Q: The target is the transcriptional regulator PhoP from Microcella alkaliphila: MREGFDSAATITMSAVEPPTPVRLDLSRHAVVRGHTVIPLSVREVEALALLAAEPGRVVRRSELTTAIWGDDPPSGARALDMVIRRIREKLGPGGDAIRSVRGAGFVLVSHPSLEVTARPA

The starting binder is a nanobody: QVQLQESGGGLVQAGGSLRLSCAASGSIGEIHLATWYRQAPGKQREWVATMSRYGAKLYASSVEGRFTLSRDNAKNTVYLQMNSLKPEDTAVYYCNLFLGGAFYWGQGTQVTVSS

The predicted pose of the binder on its target:
């Protein structure tokens, strides 16, 4: 007497779908992951538009803060760091594409977890 | 309903200047971002310059020092002053505005720089 277990043991082995890159879609004001759409705030759109304009170009902290708040940012430099943190959280693994450059600002670099479609069609 | 009108393109000799205009009509909001892109025949569209509502200005390295953004808020118009033009600046230039929570595009204006 013997039983084969032809169980649904495949449940845990269900093919782990390769991570789909998170798509930054500024035209839709959103981060898109598969079928999920995560909206961006106006300030997040403004920051990302500057960072994505020329990937690899360091955007200075003053350029970002002036763009978003002019000469009067709330809470000074902390306000920008909070915007960047929220963007990174929305990008998930793709958030690593936004690099801090100490003493200078931020840069958007190529990253396997991030696809950028912010450019016009 | 927002509409964009680009103007100011044309034919100019190398070393010359042009001023592009991008006027928004029908808008009910402030321009938060104004961006110029350009596309040469057979090439991908490339970023040229961006200006925020507070006057922060960023330029592509290929145009920095030669191109200057400005705006006239009363006319809801953004300008791109292009000096010291080179044949490689030849392209269709597109204005892109972020206002009222959405992005809007112009139809493009041709700039041709002859040697």
């Amino acid at each position: 007497m013997r039983e084969g277990f032809d169980s649904a043991a495949t449940i845990t082995m269900s093919a782990v779908e390769p991570p789909t890159p998170v798509r930054l879609d500024l035209s839709r004001h959103a981060v898109v992951r598969g079928h999920t759409v995560i909206p961006l705030s106006v300030r997040e759109v403004e920051a990302l538009a500057l960072l994505a304009a020329e990937p690899g170009r360091v955007v200075r902290r003053s350029e970002l803060t002036t763009a978003i708040w002019g000469d009067d940012p709330p809470s000074g430099a902390r306000a920008l760091d909070m915007v960047i943190r929220r963007i990174r959280e929305k990008l998930g693994p793709g958030g690593d594409a936004i690099r801090s450059v100490r003493g200078a600002g931020f840069v958007l670099v190529s990253h396997p977890s991030l696809e950028v479609t912010a450019r016009p069609a | 309903q927002v509409q964009l009108q680009e103007s100011g393109g044309g034919l100019v000799q190398a070393g010359g200047s042009l001023r592009l205009s991008c006027a928004a009509s029908g808008s009910i909001g402030e321009i938060h971002l104004a961006t110029w892109y350009r596309q040469a025949p057979g090439k991908q569209r490339e970023w040229v310059a961006t200006m925020s509502r507070y006057g922060a200005k960023l330029y592509a390295s290929s145009v920095e020092g030669r191109f200057t953004l400005s705006r006239d808020n009363a006319k809801n118009t953004v300008y791109l002053q292009m000096n010291s033009l080179k044949p490689e600046d030849t392209a269709v230039y597109y204005c892109n505005l972020f206002l009222g929570g959405a992005f809007y595009w112009g139809q493009g204006t041709q700039v041709t720089v002859s040697s």

Where do they meet?

A: Mainly on the target's helices. Numbering sequentially along each chain, without an antibody scheme, the binder's CDR1 loop lies against target Glu46, CDR2 against a patch including target Leu50, Glu63 and Thr66 to Gly70, and CDR3 against target Leu26, Ser27, His29 and Val45. The framework also makes contact. All structures and binding effects here are computed, not measured, and may be mistaken.

Q: Binder Ala56, in CDR2, touches target Thr66 and Ala67. Would an Ala56Val mutant lose grip?

A: No, its predicted grip tightens, and it becomes the running best. Valine keeps both contacts and adds target Glu63, probably because its extra methyl groups cover more of the helix. Elsewhere, binder Leu33 gains target Ala49, while contacts with target His29 and Pro120 drop away.

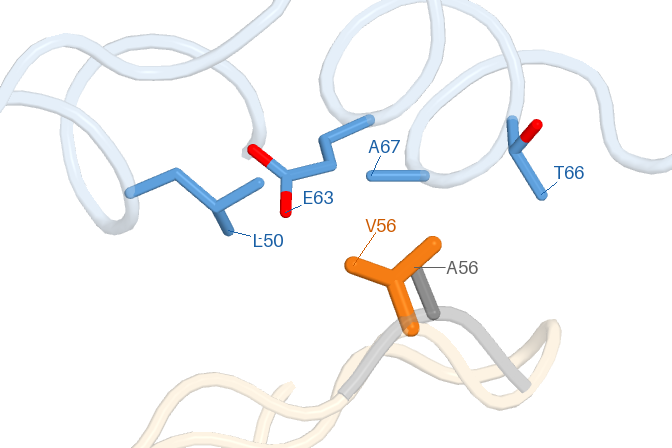
Ala56Val, with the old side chain gray, the new one orange, and target Leu50, Glu63, Thr66 and Ala67 blue. Here and below, any dashes link polar atoms that lie close in one sampled model; only those that persist from model to model count as bonds in the text.

Q: Should I expect Val56Leu, against those same three target residues, to leave binding intact or change it?

A: Expect it to stay about the same, so valine remains. Leucine touches target Glu63 and Ala67 but misses Thr66, suggesting that its extra length adds no useful packing here.

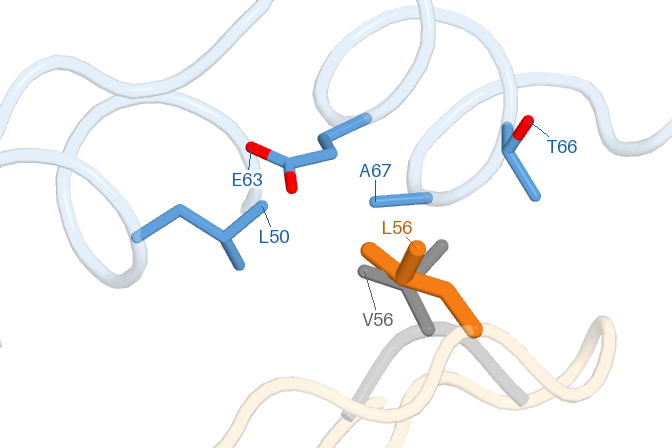
Val56Leu beside target Glu63, Thr66 and Ala67.

Q: Binder Leu58, also in CDR2, rests on target Leu50. Is binding better after Leu58Tyr, or not?

A: It's predicted to be far worse, and the mutant has no reliable placement on the target. A bulky ring with a hydroxyl may not fit where the two leucines meet.

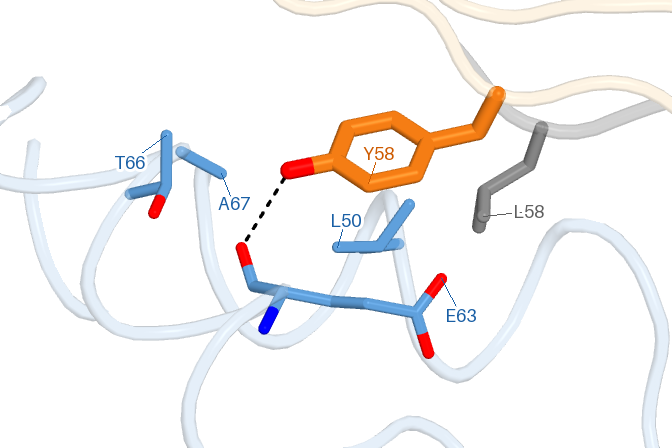
Leu58Tyr near target Leu50 and Glu63.

Q: In CDR1, Leu33 contacts target Glu46 and Ala49, while CDR2's Thr50 grazes target Leu50 and Ala53. Would Leu33Tyr with Thr50Met loosen the grip?

A: Yes, greatly, according to the prediction, which leaves the binding position uncertain. Both substitutions add bulk and may crowd the helix, but neither can be blamed alone.

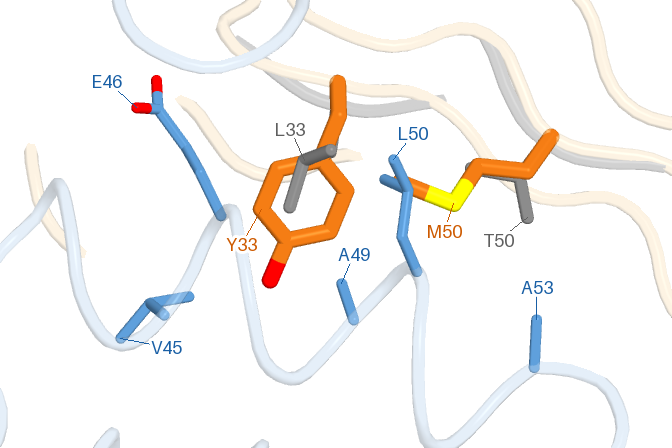
Leu33Tyr and Thr50Met, overlaid on the earlier design's pose, with target Glu46, Ala49, Leu50 and Ala53.

Q: Binder Phe98, in CDR3, lies against target Val45. Does Phe98Lys leave binding intact or change it?

A: It changes predicted binding much for the worse, with no trustworthy pose. The likely cost is putting a charge where an aromatic ring covers a hydrophobic side chain.

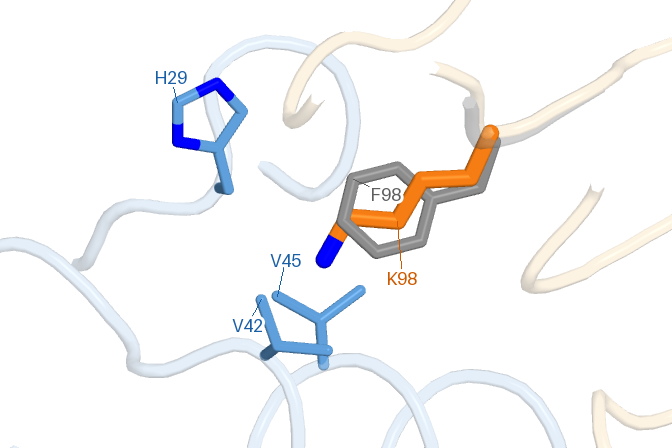
Phe98Lys, overlaid on the earlier design's pose, with target His29, Val42 and Val45.

Q: Binder Val56 touches target Glu63, Thr66 and Ala67, and CDR3's Phe103 touches target Leu26, Ser27 and Val45. Is binding better after Val56Leu plus Phe103Met?

A: Better, yes, as modelled, and both enter the running best. Leu56 keeps valine's partners, while Met103 keeps target Leu26 and Ser27. Binder Trp105 gains a hydrogen bond to target Ser27 and binder Phe98 reaches target Glu46, though binder Leu33 loses target Ala49. Since Val56Leu alone makes little difference, the gain probably comes from methionine or from the pairing. Its flexible chain may let its neighbours settle.

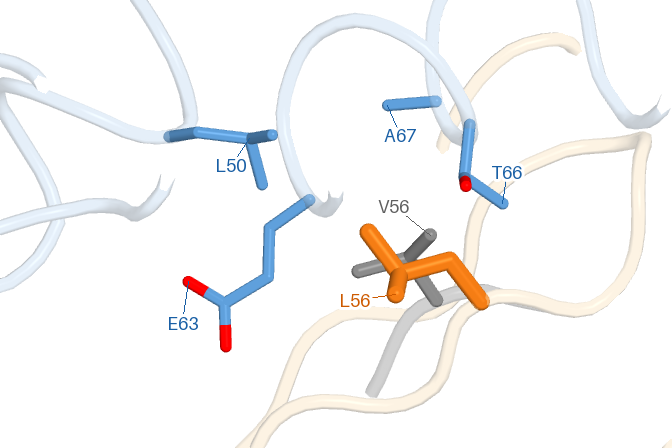
Val56Leu with target Leu50, Glu63, Thr66 and Ala67.

Q: Binder His32, in CDR1, touches target Val42 and hydrogen-bonds to target Glu46. Would the His32Arg mutant lose grip?

A: No, the computed grip tightens, and Arg32 joins the running best. It stays against target Val42 and forms a salt bridge with Glu46. Pairing opposite charges is the likely benefit.

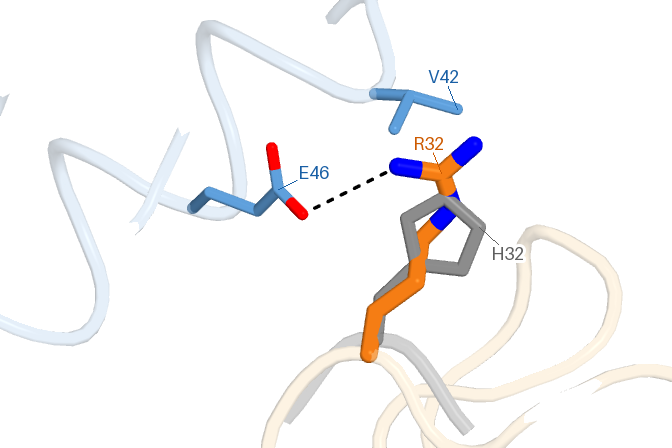
His32Arg beside target Val42 and Glu46.

Q: Binder Phe98 now covers target Val42, Val45 and Glu46, and Ala102 in the same loop brushes target His29. Should I expect Phe98Leu with Ala102Arg to change binding?

A: Yes, expect a large change for the worse. Leu98 retains only target Val45, and Arg102 still hardly reaches target His29, although binder Gly101 gains a backbone hydrogen bond to it. Losing the ring's coverage is a plausible cause, but the substitutions aren't separated.

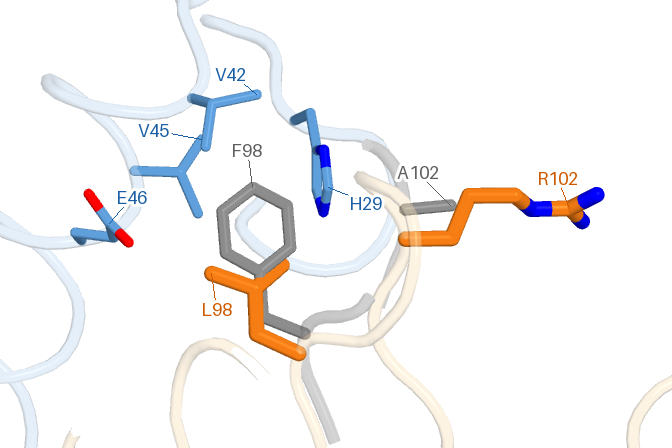
Phe98Leu and Ala102Arg with target His29, Val42, Val45 and Glu46.

Q: Binder Leu58 now meets target Leu50 and Glu63. Does Leu58His improve binding, or not?

A: It doesn't. Predicted binding is far worse, with no dependable pose. As with tyrosine, a polar ring seems a poor replacement for an aliphatic chain against target Leu50.

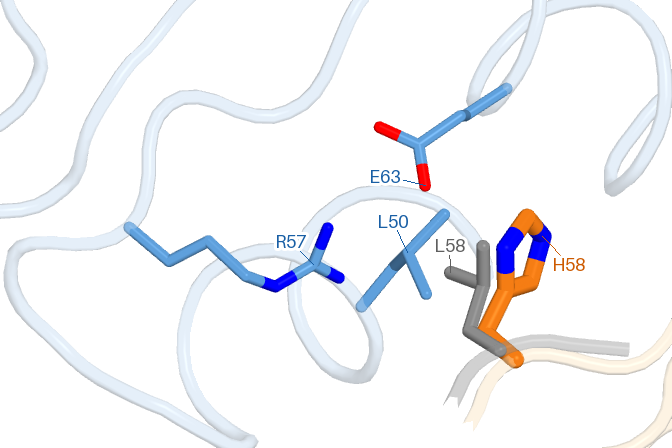
Leu58His near target Leu50, Arg57 and Glu63.

Q: Binder Leu33 sits against target Glu46 and Leu50, and CDR2's Ser52 against target Ala67. Would Leu33Ile with Ser52Asp weaken the hold?

A: Yes, the predicted hold weakens sharply, and the binder can't be placed with confidence. Isoleucine branches closer to the backbone, and aspartate brings charge to a small nonpolar contact. Either could be responsible.

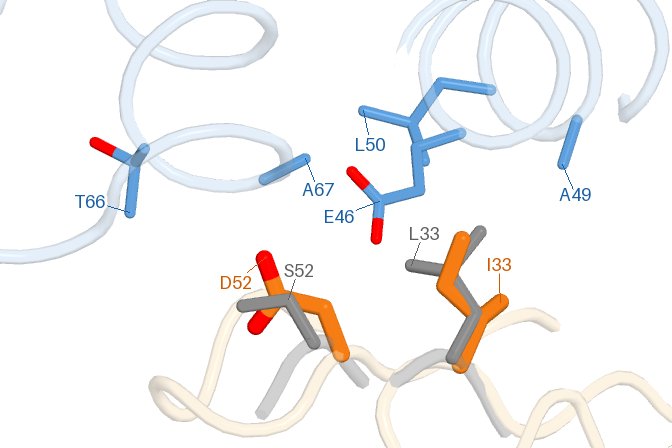
Leu33Ile and Ser52Asp with target Glu46, Leu50 and Ala67.

Q: Nearby in CDR2, Tyr54 lies across target Ile68, Trp69 and Gly70. Is binding preserved or changed when Tyr54Leu accompanies Ser52Asp at the target Ala67 contact?

A: Changed, and far for the worse in the prediction, again without a reliable pose. Ser52Asp is common to both mutants, which makes it suspect, but losing tyrosine's broad face could also matter.

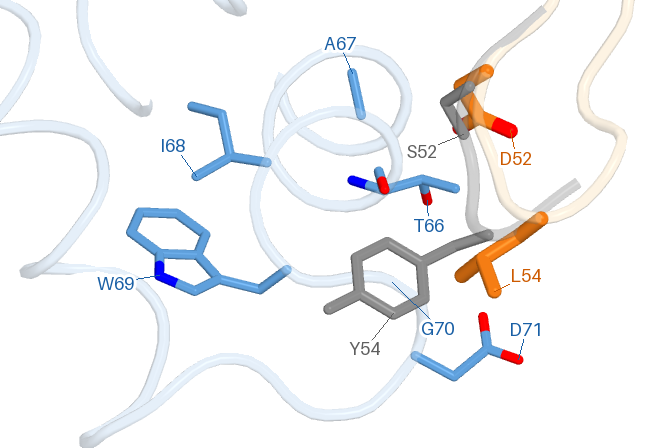
Ser52Asp and Tyr54Leu with target Ala67, Ile68, Trp69 and Gly70.

Q: Binder Leu56 contacts target Glu63, Thr66 and Ala67. Is binding better after Leu56Arg?

A: No, it's computed to be worse, even though arginine keeps those contacts and forms a salt bridge with target Glu63. Binder Ser52 also gains a hydrogen bond to the target's backbone. However, binder Leu58 loses target Leu50, binder Met103 and Trp105 lose target Ser27, and binder Arg32 and Arg53 approach the like-charged target Arg43. Those costs may outweigh the gains.

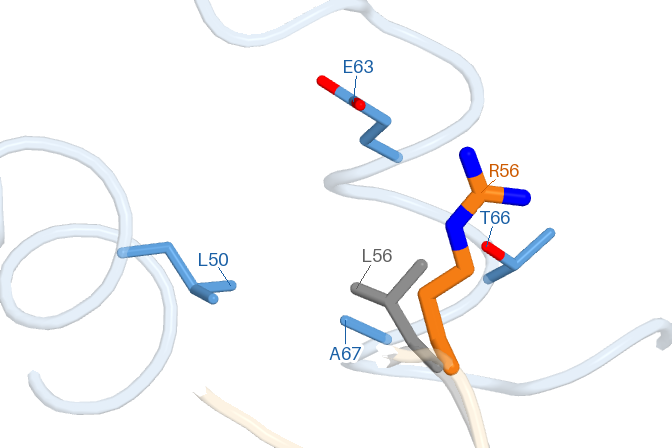
Leu56Arg beside target Glu63, Thr66 and Ala67.

Q: Would Leu56Ile, on that same patch, lose grip?

A: Yes, its modelled grip loosens. Isoleucine touches the same residues, and binder Gly101 and Trp105 even gain hydrogen bonds to target His29 and Arg119, respectively. The contacts don't explain this loss.

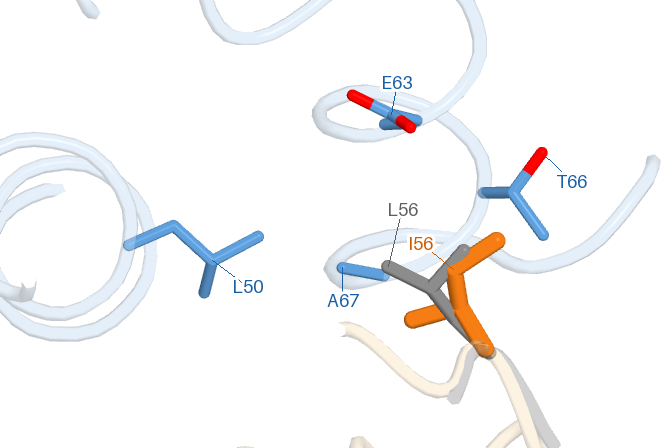
Leu56Ile beside target Glu63, Thr66 and Ala67.

Q: With binder Phe98 over target Val42, Val45 and Glu46, should I expect Phe98Ser to leave binding intact?

A: Expect it to become much worse. Serine makes no stable contact with the target, presumably being too short and polar to cover the valines. A new backbone hydrogen bond from binder Gly101 to target His29 apparently can't compensate.

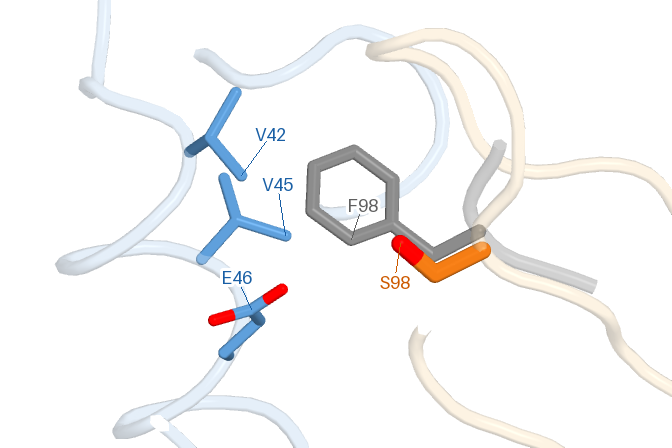
Phe98Ser with target Val42, Val45 and Glu46.

Q: Binder Arg32 touches target Val42 and pairs with target Glu46. Is binding better after Arg32Lys, or not?

A: It's far worse, by prediction. Lysine keeps the Val42 contact but loses the salt bridge. Positive charge alone seems insufficient without arginine's longer reach and forked hydrogen-bonding tip.

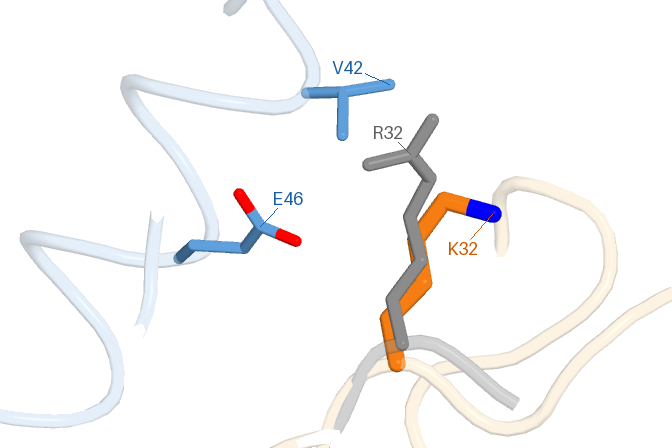
Arg32Lys beside target Val42 and Glu46.

Q: Suppose Arg32Tyr replaces that same arginine, while Leu58Ile replaces the leucine on target Leu50 and Glu63. Would the grip loosen?

A: Yes, it's predicted to loosen. Tyr32 keeps target Val42 without the salt bridge, and Ile58 keeps target Leu50 while trading Glu63 for Arg57. Among other shifts, binder Leu33 loses target Leu50, and binder Arg53 pairs with target Glu46, perhaps softening the loss. The share due to each substitution is unclear.

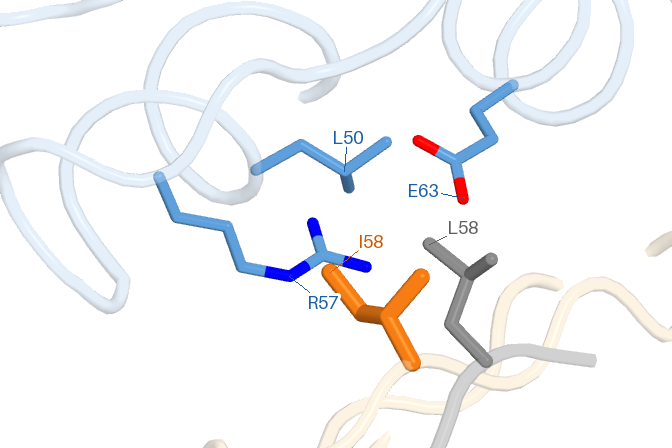
Leu58Ile near target Leu50, Arg57 and Glu63.

Q: Binder Ala102 only skims target His29. Does Ala102Leu leave binding intact or change it?

A: It leaves predicted binding about the same, and the running best keeps alanine. Leucine does settle against target His29, but that contact may be too peripheral to matter.

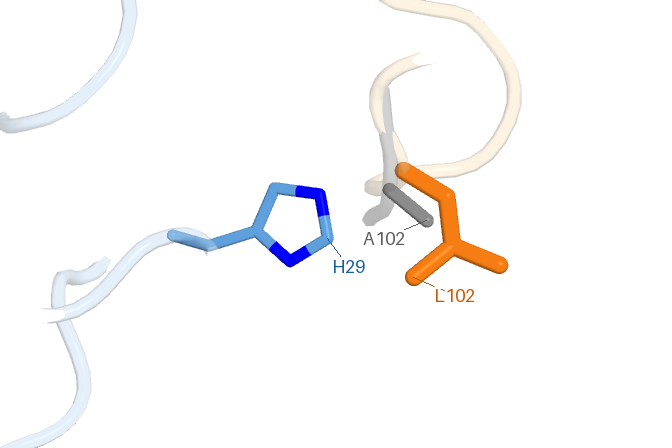
Ala102Leu beside target His29.

Q: Which design is best overall?

A: The one carrying His32Arg, Ala56Leu and Phe103Met. It has a confidently modelled interface and is predicted to bind far better than the start. Its sequence is: QVQLQESGGGLVQAGGSLRLSCAASGSIGEIRLATWYRQAPGKQREWVATMSRYGLKLYASSVEGRFTLSRDNAKNTVYLQMNSLKPEDTAVYYCNLFLGGAMYWGQGTQVTVSS

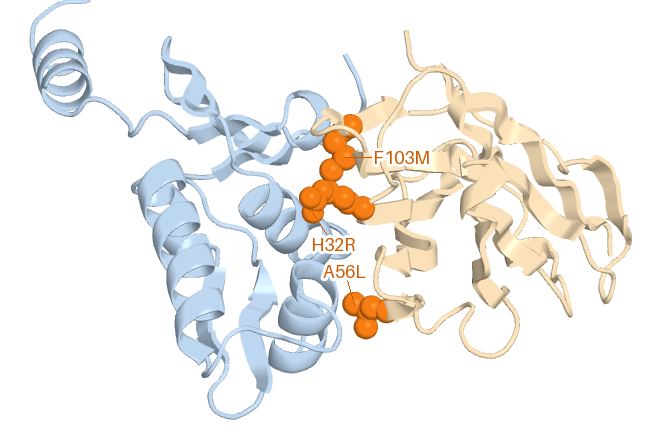
The whole final complex, with the target pale blue, the binder pale orange, and His32Arg, Ala56Leu and Phe103Met as orange spheres.

Q: What does this target want from a binder?

A: The predictions favor hydrophobic coverage of its helices together with a well-placed salt bridge. That means arginine at binder position 32 to pair with target Glu46, phenylalanine at 98 over target Val42 and Val45, and leucine at 58 against target Leu50. Binder position 56 suits valine or leucine, and leucine there combines well with methionine at 103, beside target Ser27.

They also favor keeping binder Leu33, Thr50, Ser52 and Tyr54, though that evidence comes only from paired substitutions. Framework Trp47 and Trp105 contact the target too, but their importance is untested, and a larger hydrophobic residue at 102 adds little.

They argue against lysine at 32, smaller or charged residues at 98, polar rings at 58, arginine or isoleucine at 56, and possibly aspartate at 52. A new contact, even a salt bridge, may not help if it disturbs the packing elsewhere.